The target is a two-component sensor histidine kinase of the NtrC family, from unclassified Candidatus Rokubacteria, possibly just one domain of it.

Target sequence: MSRIGRQRRILVVEDDEMVRDAVAMMLRTDDHEVVTASTAAEALGLLERGSYDVIVSDLRIPYMDGPTFYREVKQRWPAALPRLIFMTGSAEDPESARFLRETGVPVLAKPFTPESLRQAVQRAFGAP

Starting binder: SDDEERIARRIARARRRYRRLRRRLRRGGDDDETRTQIRIRLLRYALELMELLIERERVRRRQ

Computed backbone of the complex, before any changes:
């Protein structure tokens, strides 16, 4: 049975190997095509060479913080921006909290379940 | 430091357990039900790892 329009191509950006693998596994269980990046530079290179329906990125990526990554996506791939989701850890510093509030980018608070991730991805599909 | 060292040991244990089951899943040879149970266990270890990484960050911020 074809799932046309239901299967999405998702980019996951996460530096921790096992968290990255687990997030990819959660999404693949929902029949999504998943491409992973362990650094912001790798993620930007992948965005240059292909298109993605959703981007799920850690807010804290070594060598490039989430606000900088957001600005790169906004400038270079504005069509992908409504489909961006940040994964966050514990309480964020005031600057990061303000950034998330001002941009309205959806947030997945770690630890999150497969259901929470699924719902976040589904909501991103509904964005213009 | 004692708290950070304890958390590091728990992280290492969770990573070892995850790695062992992930290798088994990649090797193949298990039936569908067993593969499903392995995936459930992997996700539990991943959730534990997320919690431990957050706890470690919190301890480090306290200095």

All structures and effects on binding here were computed, and none was measured in an experiment.

## Round 1

Two changes were made to the binder, D3E and Y18F, and the predicted outcome was a decline in binding. Position 3 had no steady target contact either way. On the binder's first helix, Y18 had rested against target M18, D21 and A22, hydrogen bonding to D21 and the backbone of A22. Phenylalanine lost that bonding and the A22 contact, so the missing hydroxyl was the likely cause. The starting design remained the running best.

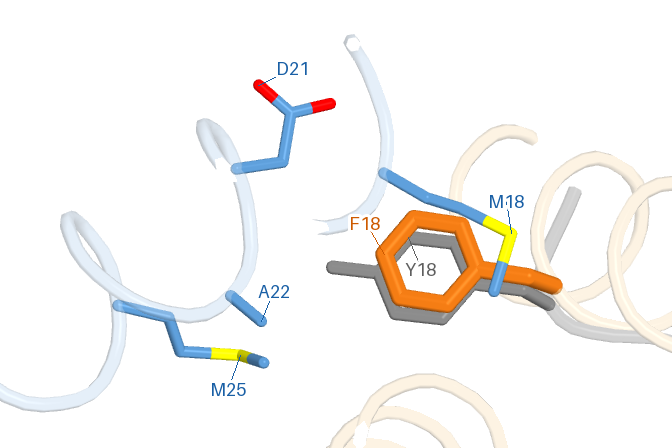
Y18F beside target M18, D21, A22 and M25, with the old side chain gray, the new one orange and target residues blue. Dashes in these pictures mark polar contacts in a single prediction; the description keeps to bonds found in a majority of the models.

## Round 2

The Y18F, R19T, E51Q, E57Q variant was predicted to lose a lot of affinity. F18 again lacked the hydrogen bonds, and the short T19 gave up the contact with target M18. On the second helix, Q51 still touched target P111, but neutral Q57 could not keep the salt bridge to target R60. Any of these losses could have contributed.

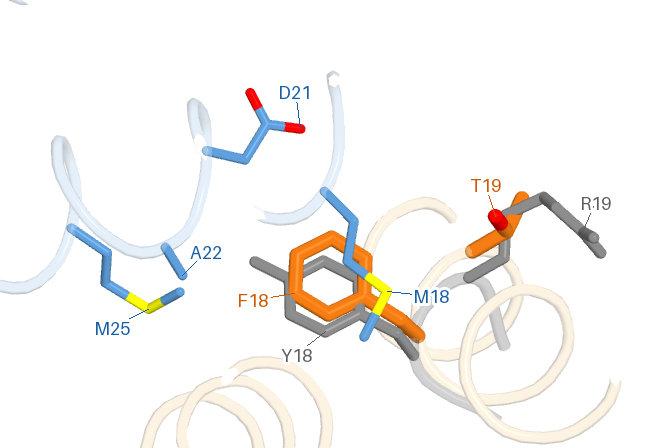
Y18F and R19T with target M18, D21, A22 and M25.

## Round 3

Following R39A, L42S, L49I and E51D, modelled binding was sharply reduced. The variant could not be placed reliably, leaving only the old contacts as clues. R39 had grazed target M25, while L42, L49 and E51 had lain against target M25, V19 and P111, respectively. Shortening or reshaping so many side chains together may have loosened the second helix's fit.

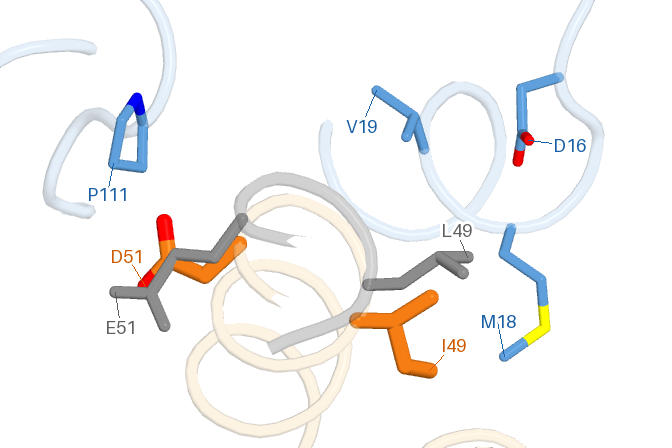
L49I and E51D with target D16, M18, V19 and P111.

## Round 4

For R19K, R22E, A46L and E57M, we'd expect binding far weaker than the running best's. No dependable complex emerged. Binder R22 and E57 had formed salt bridges with target D21 and R60, and neither replacement could do that. E22 would probably repel D21, and leucine may have been too bulky where A46 had skimmed target A22.

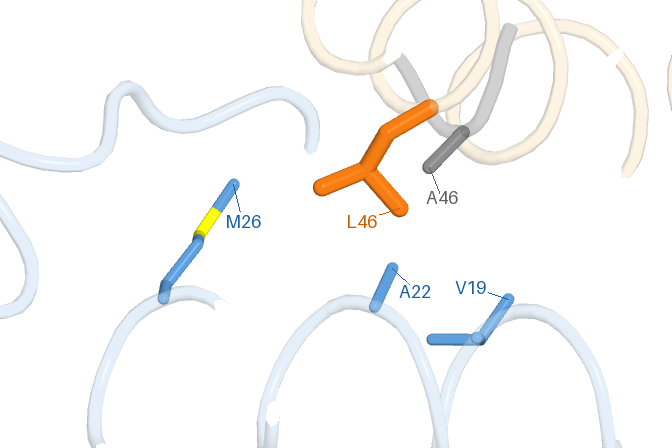
A46L with target V19, A22 and M26.

## Round 5

Combining R15V, L42M, I54V and R61F was likely very detrimental to predicted binding. The variant's position was uncertain. Valine could not reproduce R15's salt bridge to target D16, which was one plausible cost. F61 removed a positive charge that had sat near target R60, but any benefit was hidden, as were the effects at positions 42 and 54.

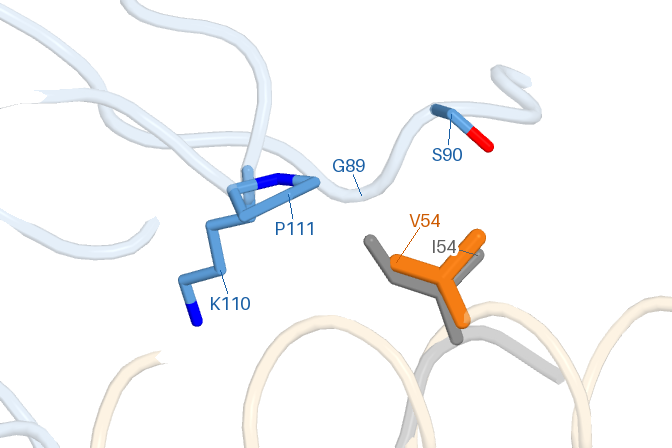
I54V with target G89, S90, K110 and P111.

## Round 6

Taken as a pair, A14L and R19F appeared to favor binding in the prediction. A14 had made no steady contact, whereas leucine reached target M18. F19 kept the arginine's contact with M18 and added target E17. Surrounding a methionine with nonpolar side chains plausibly helped, though the credit could not be divided. Both changes were carried forward in the new running best.

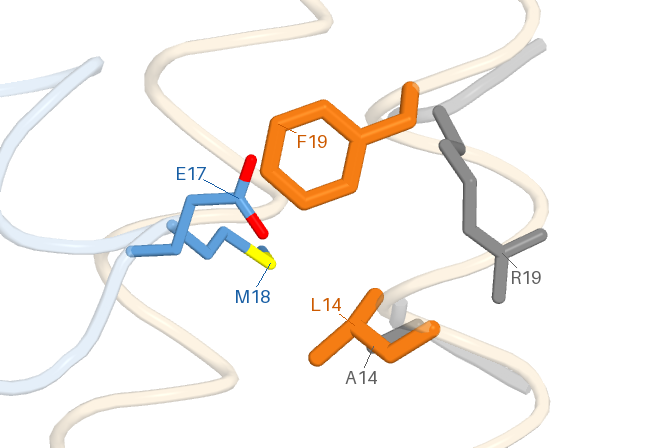
R19F and A14L with target E17 and M18.

## Round 7

The binder received Y18F, Y45L, L47M and I54V, and predicted binding declined. F18 lost the tyrosine's hydrogen bonds, while position 45 still only brushed target M18. M47 traded target P111 and F112 for T113, and V54 kept target G89 but lost K110. Gains elsewhere, including a salt bridge from binder R22 to target E17, apparently did not compensate.

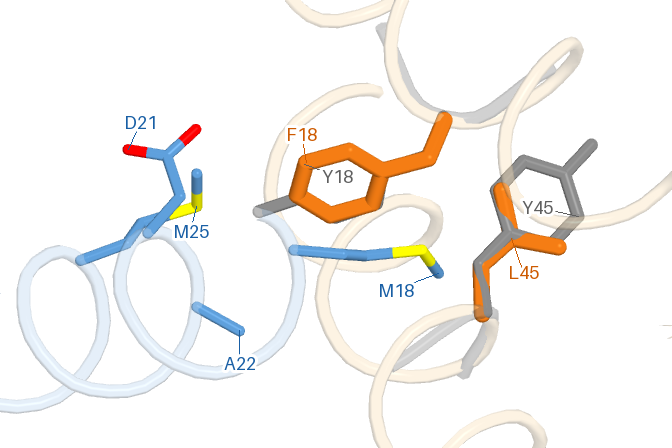
Y18F and Y45L with target M18, D21, A22 and M25.

## Round 8

The Y18F, R22Q, Y45L, R61A variant lost much of its predicted affinity. Q22 replaced the salt bridge to target D21 with a hydrogen bond, while F18 could offer D21 no hydroxyl. That aspartate was probably left poorly partnered. L45 stayed marginal, and removing the like charge near target R60 with A61 did not rescue the variant.

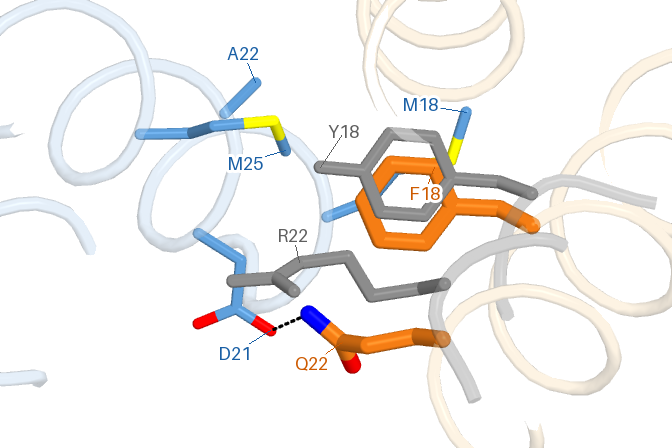
Y18F and R22Q with target M18, D21, A22 and M25.

## Round 9

After F19L, L42V, M50L and I54L, computed binding was greatly reduced. There was no trustworthy placement to inspect. Binder M50 had nestled among target V19, K110, P111 and F112, where a branched leucine might fit less well than flexible methionine. The other changes also altered contacting side chains, so the cause stayed open.

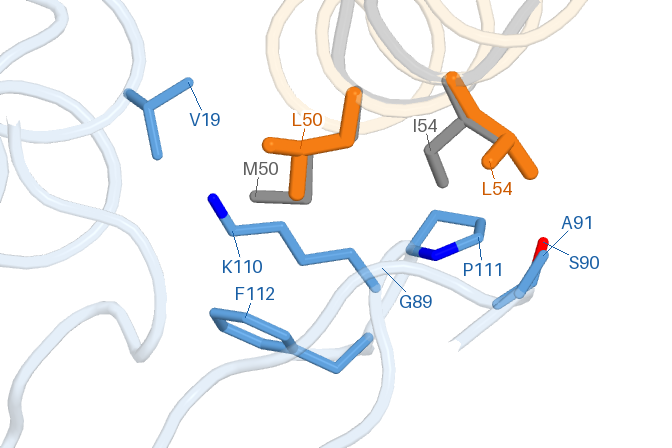
M50L and I54L, overlaid on the earlier design's pose, with target V19, G89, K110, P111 and F112.

## Round 10

With Y45S and M50A, we'd expect weaker binding than the running best's. Position 45 grazed target M18 before and after. A50 retained only target K110, losing V19, P111 and F112, and binder E51 and I54 lost their contacts with that same loop. The space vacated by methionine seemed the likelier problem, despite new contacts around target M25.

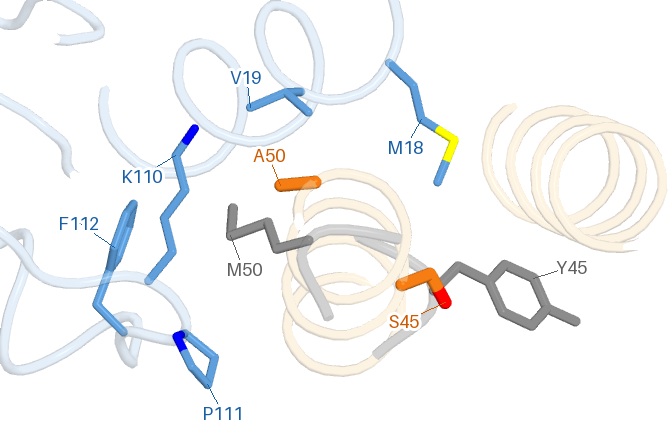
M50A and Y45S with target M18, V19, K110, P111 and F112.

## Round 11

The set F19W, R26K, L43P and R58V was likely to be strongly detrimental to binding, by the prediction. W19 touched target E17 but no longer M18. K26 lost the salt bridge that binder R26 had made to target D21, and V58 lost a faint touch on target S90. P43 kept target M25 but not M26, and proline may also have distorted the helix.

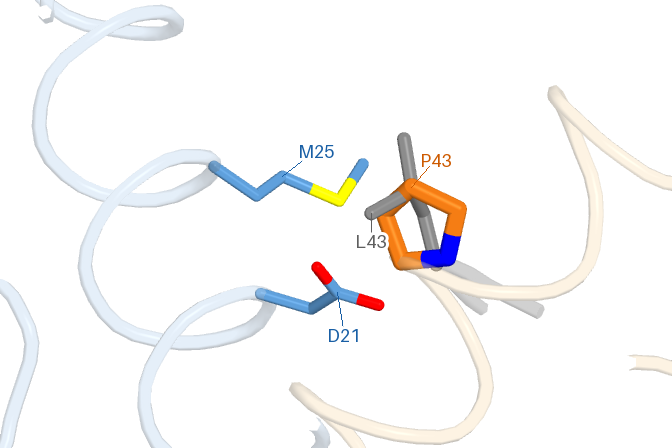
L43P, with the old binder overlaid on the new pose, beside target D21 and M25.

## Round 12

Taken together, R15W, Y18W, L49M and R58L appeared to strongly disfavor modelled binding. No reliable binding arrangement was found. W15 could not form a salt bridge with target D16, and W18 lacked the tyrosine hydroxyl. The large rings may also have crowded target M18, which binder R15, Y18 and L49 had all contacted.

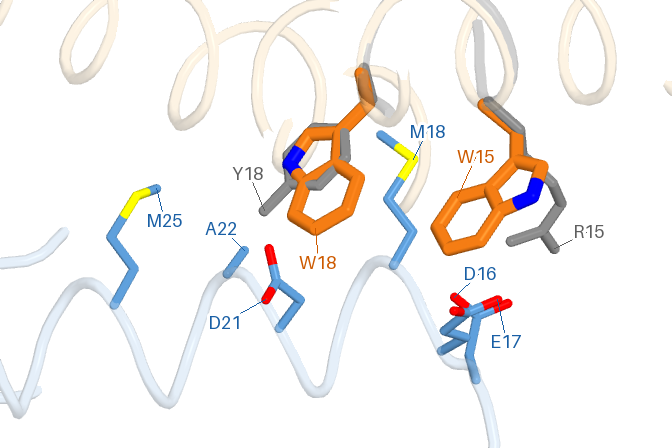
Y18W and R15W, overlaid on the earlier design's pose, with target D16, M18, D21 and A22.

## Round 13

The changes were F19Y, Y45W, A46P and L53V, and the predicted outcome was a steep decline. The complex was too uncertain to read. A46 had sat close to target M18 and A22, and a mid-helix proline there could have disrupted the backbone. That left no separate verdict on Y19, or on the peripheral positions 45 and 53.

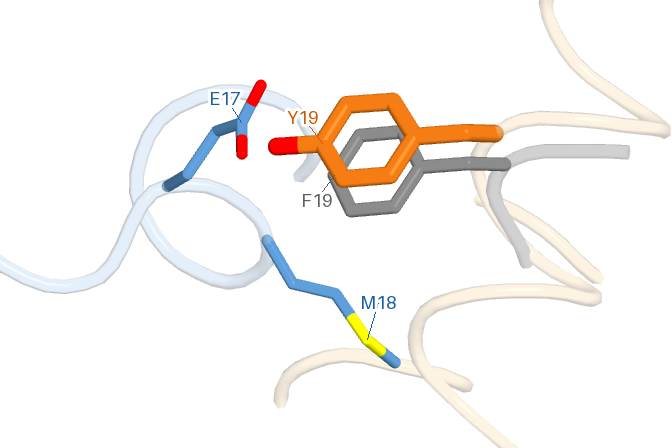
F19Y, overlaid on the earlier design's pose, with target E17 and M18.

## Round 14

The F19I, A46S variant was predicted to lose substantial affinity. I19 lost the ring's contacts with target E17 and M18, although S46 gained a hydrogen bond to the M18 backbone. Binder L14 also came away from M18, and Y18 lost its bond to the target A22 backbone. Either change could have unsettled the first helix.

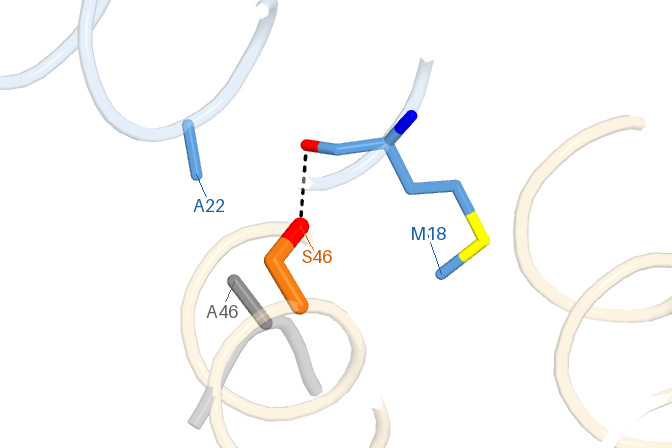
A46S with target M18 and A22.

## Round 15

Following R39S, L43R, Y45F and L53F, predicted binding was much reduced. The variant had no convincing position on the target. L43 had covered target M25 and M26, a greasy patch that probably suited a charged arginine poorly. The other replaced residues had touched the target only lightly.

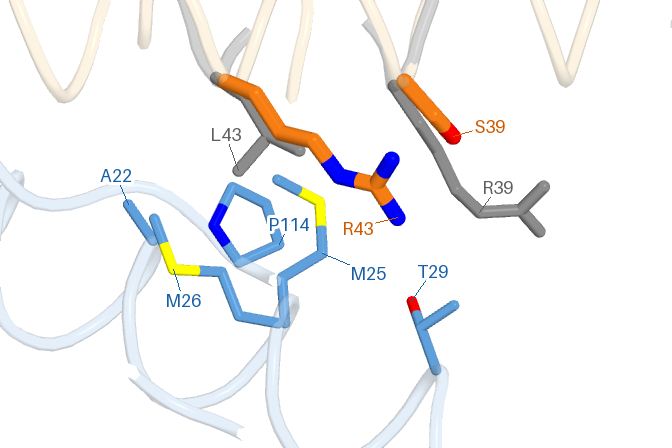
L43R and R39S, overlaid on the earlier design's pose, with target M25, M26, T29 and P114.

## Round 16

For F19L with R58L, we'd expect binding well below the running best's. L19 made no steady contact where phenylalanine had met target E17 and M18. Position 58 merely shifted its glancing touch from target S90 to A91. As in round 14, the loss of the ring was the more obvious suspect, though it was not isolated.

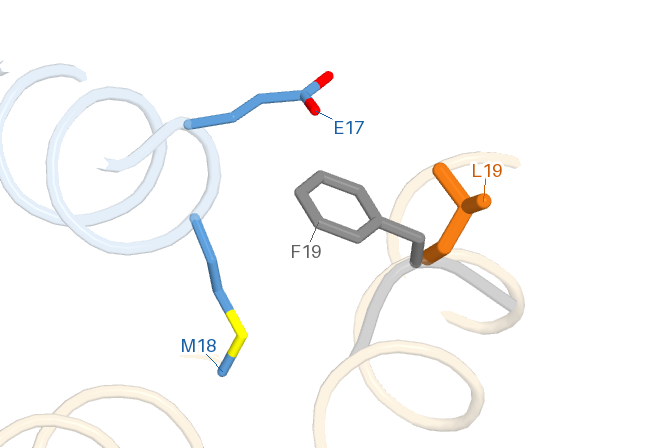
F19L with target E17 and M18.

## Round 17

Relative to the running best, L42A, L43I, L47I and I54V were likely beneficial for predicted binding. A42 largely withdrew from target M25, which binder R22 now touched. I43 kept target M25 and M26 and added P114, I47 moved from target P111 and F112 to T113, and V54 held target G89 and K110. Binder F19 also reached target D21, while L14 left M18.

The smaller or reshaped nonpolar side chains may have let the helices seat better. No single change earned the credit, and I54V had also appeared in rounds 5 and 7. All four were carried forward.

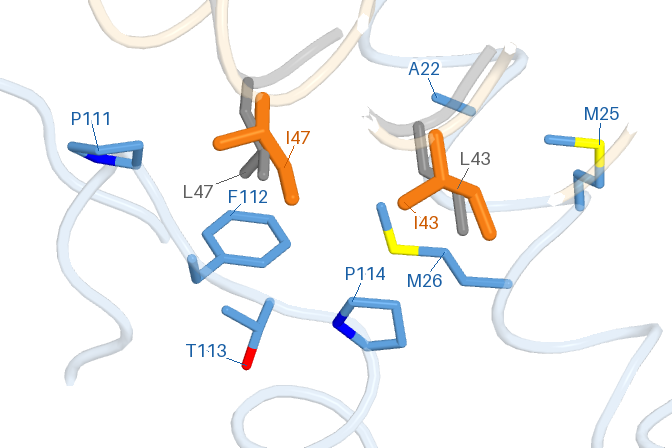
L43I and L47I with target M25, M26, P111, F112, T113 and P114.

## Round 18

As a group, R15Y, A42G, I47D and R58Q appeared to heavily disfavor computed binding. The variant could not be positioned with any certainty. Y15 lacked the charge to pair with target D16, D47 put a carboxylate where isoleucine had met target T113, and G42 may have destabilized the helix.

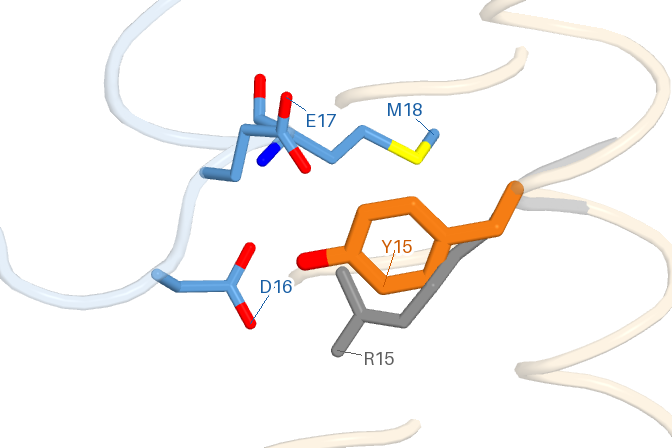
R15Y, overlaid on the earlier design's pose, with target D16, E17 and M18.

## What the predictions favor

The round 17 design was the best overall, with a confidently modelled interface and stronger predicted binding than the start. It carried A14L, R19F, L42A, L43I, L47I and I54V.

Final binder: SDDEERIARRIARLRRRYFRLRRRLRRGGDDDETRTQIRIRAIRYAIELMELLVERERVRRRQ

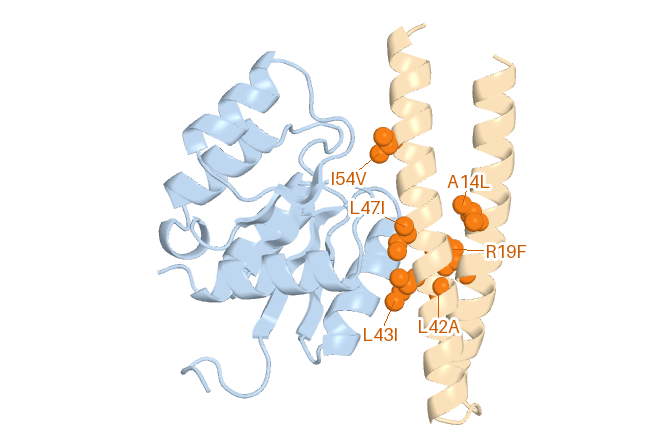
The final complex, with the target pale blue, the binder pale orange and side chains that differ from the start as orange spheres.

Changes always came in groups, so the preferences at individual positions are inferences. On the binder's first helix, the predictions favored R15 and R22 as partners for target D16 and D21, tyrosine at 18 for its hydrogen bonds, and phenylalanine at 19 against target E17 and M18.

On the second helix, they favored a long, flexible M50 between target V19 and the K110 to F112 loop, with E57 opposite target R60. Around these, modest nonpolar side chains worked as a set: A42 and I43 by the target methionines, I47 at target T113, and V54 at target G89 and K110.

The predictions argued against removing the Y18 hydroxyl, breaking the salt bridges, replacing F19 with an aliphatic residue or shrinking M50. Charges at 43 or 47 and prolines within the second helix also appeared only in variants predicted to bind far more weakly.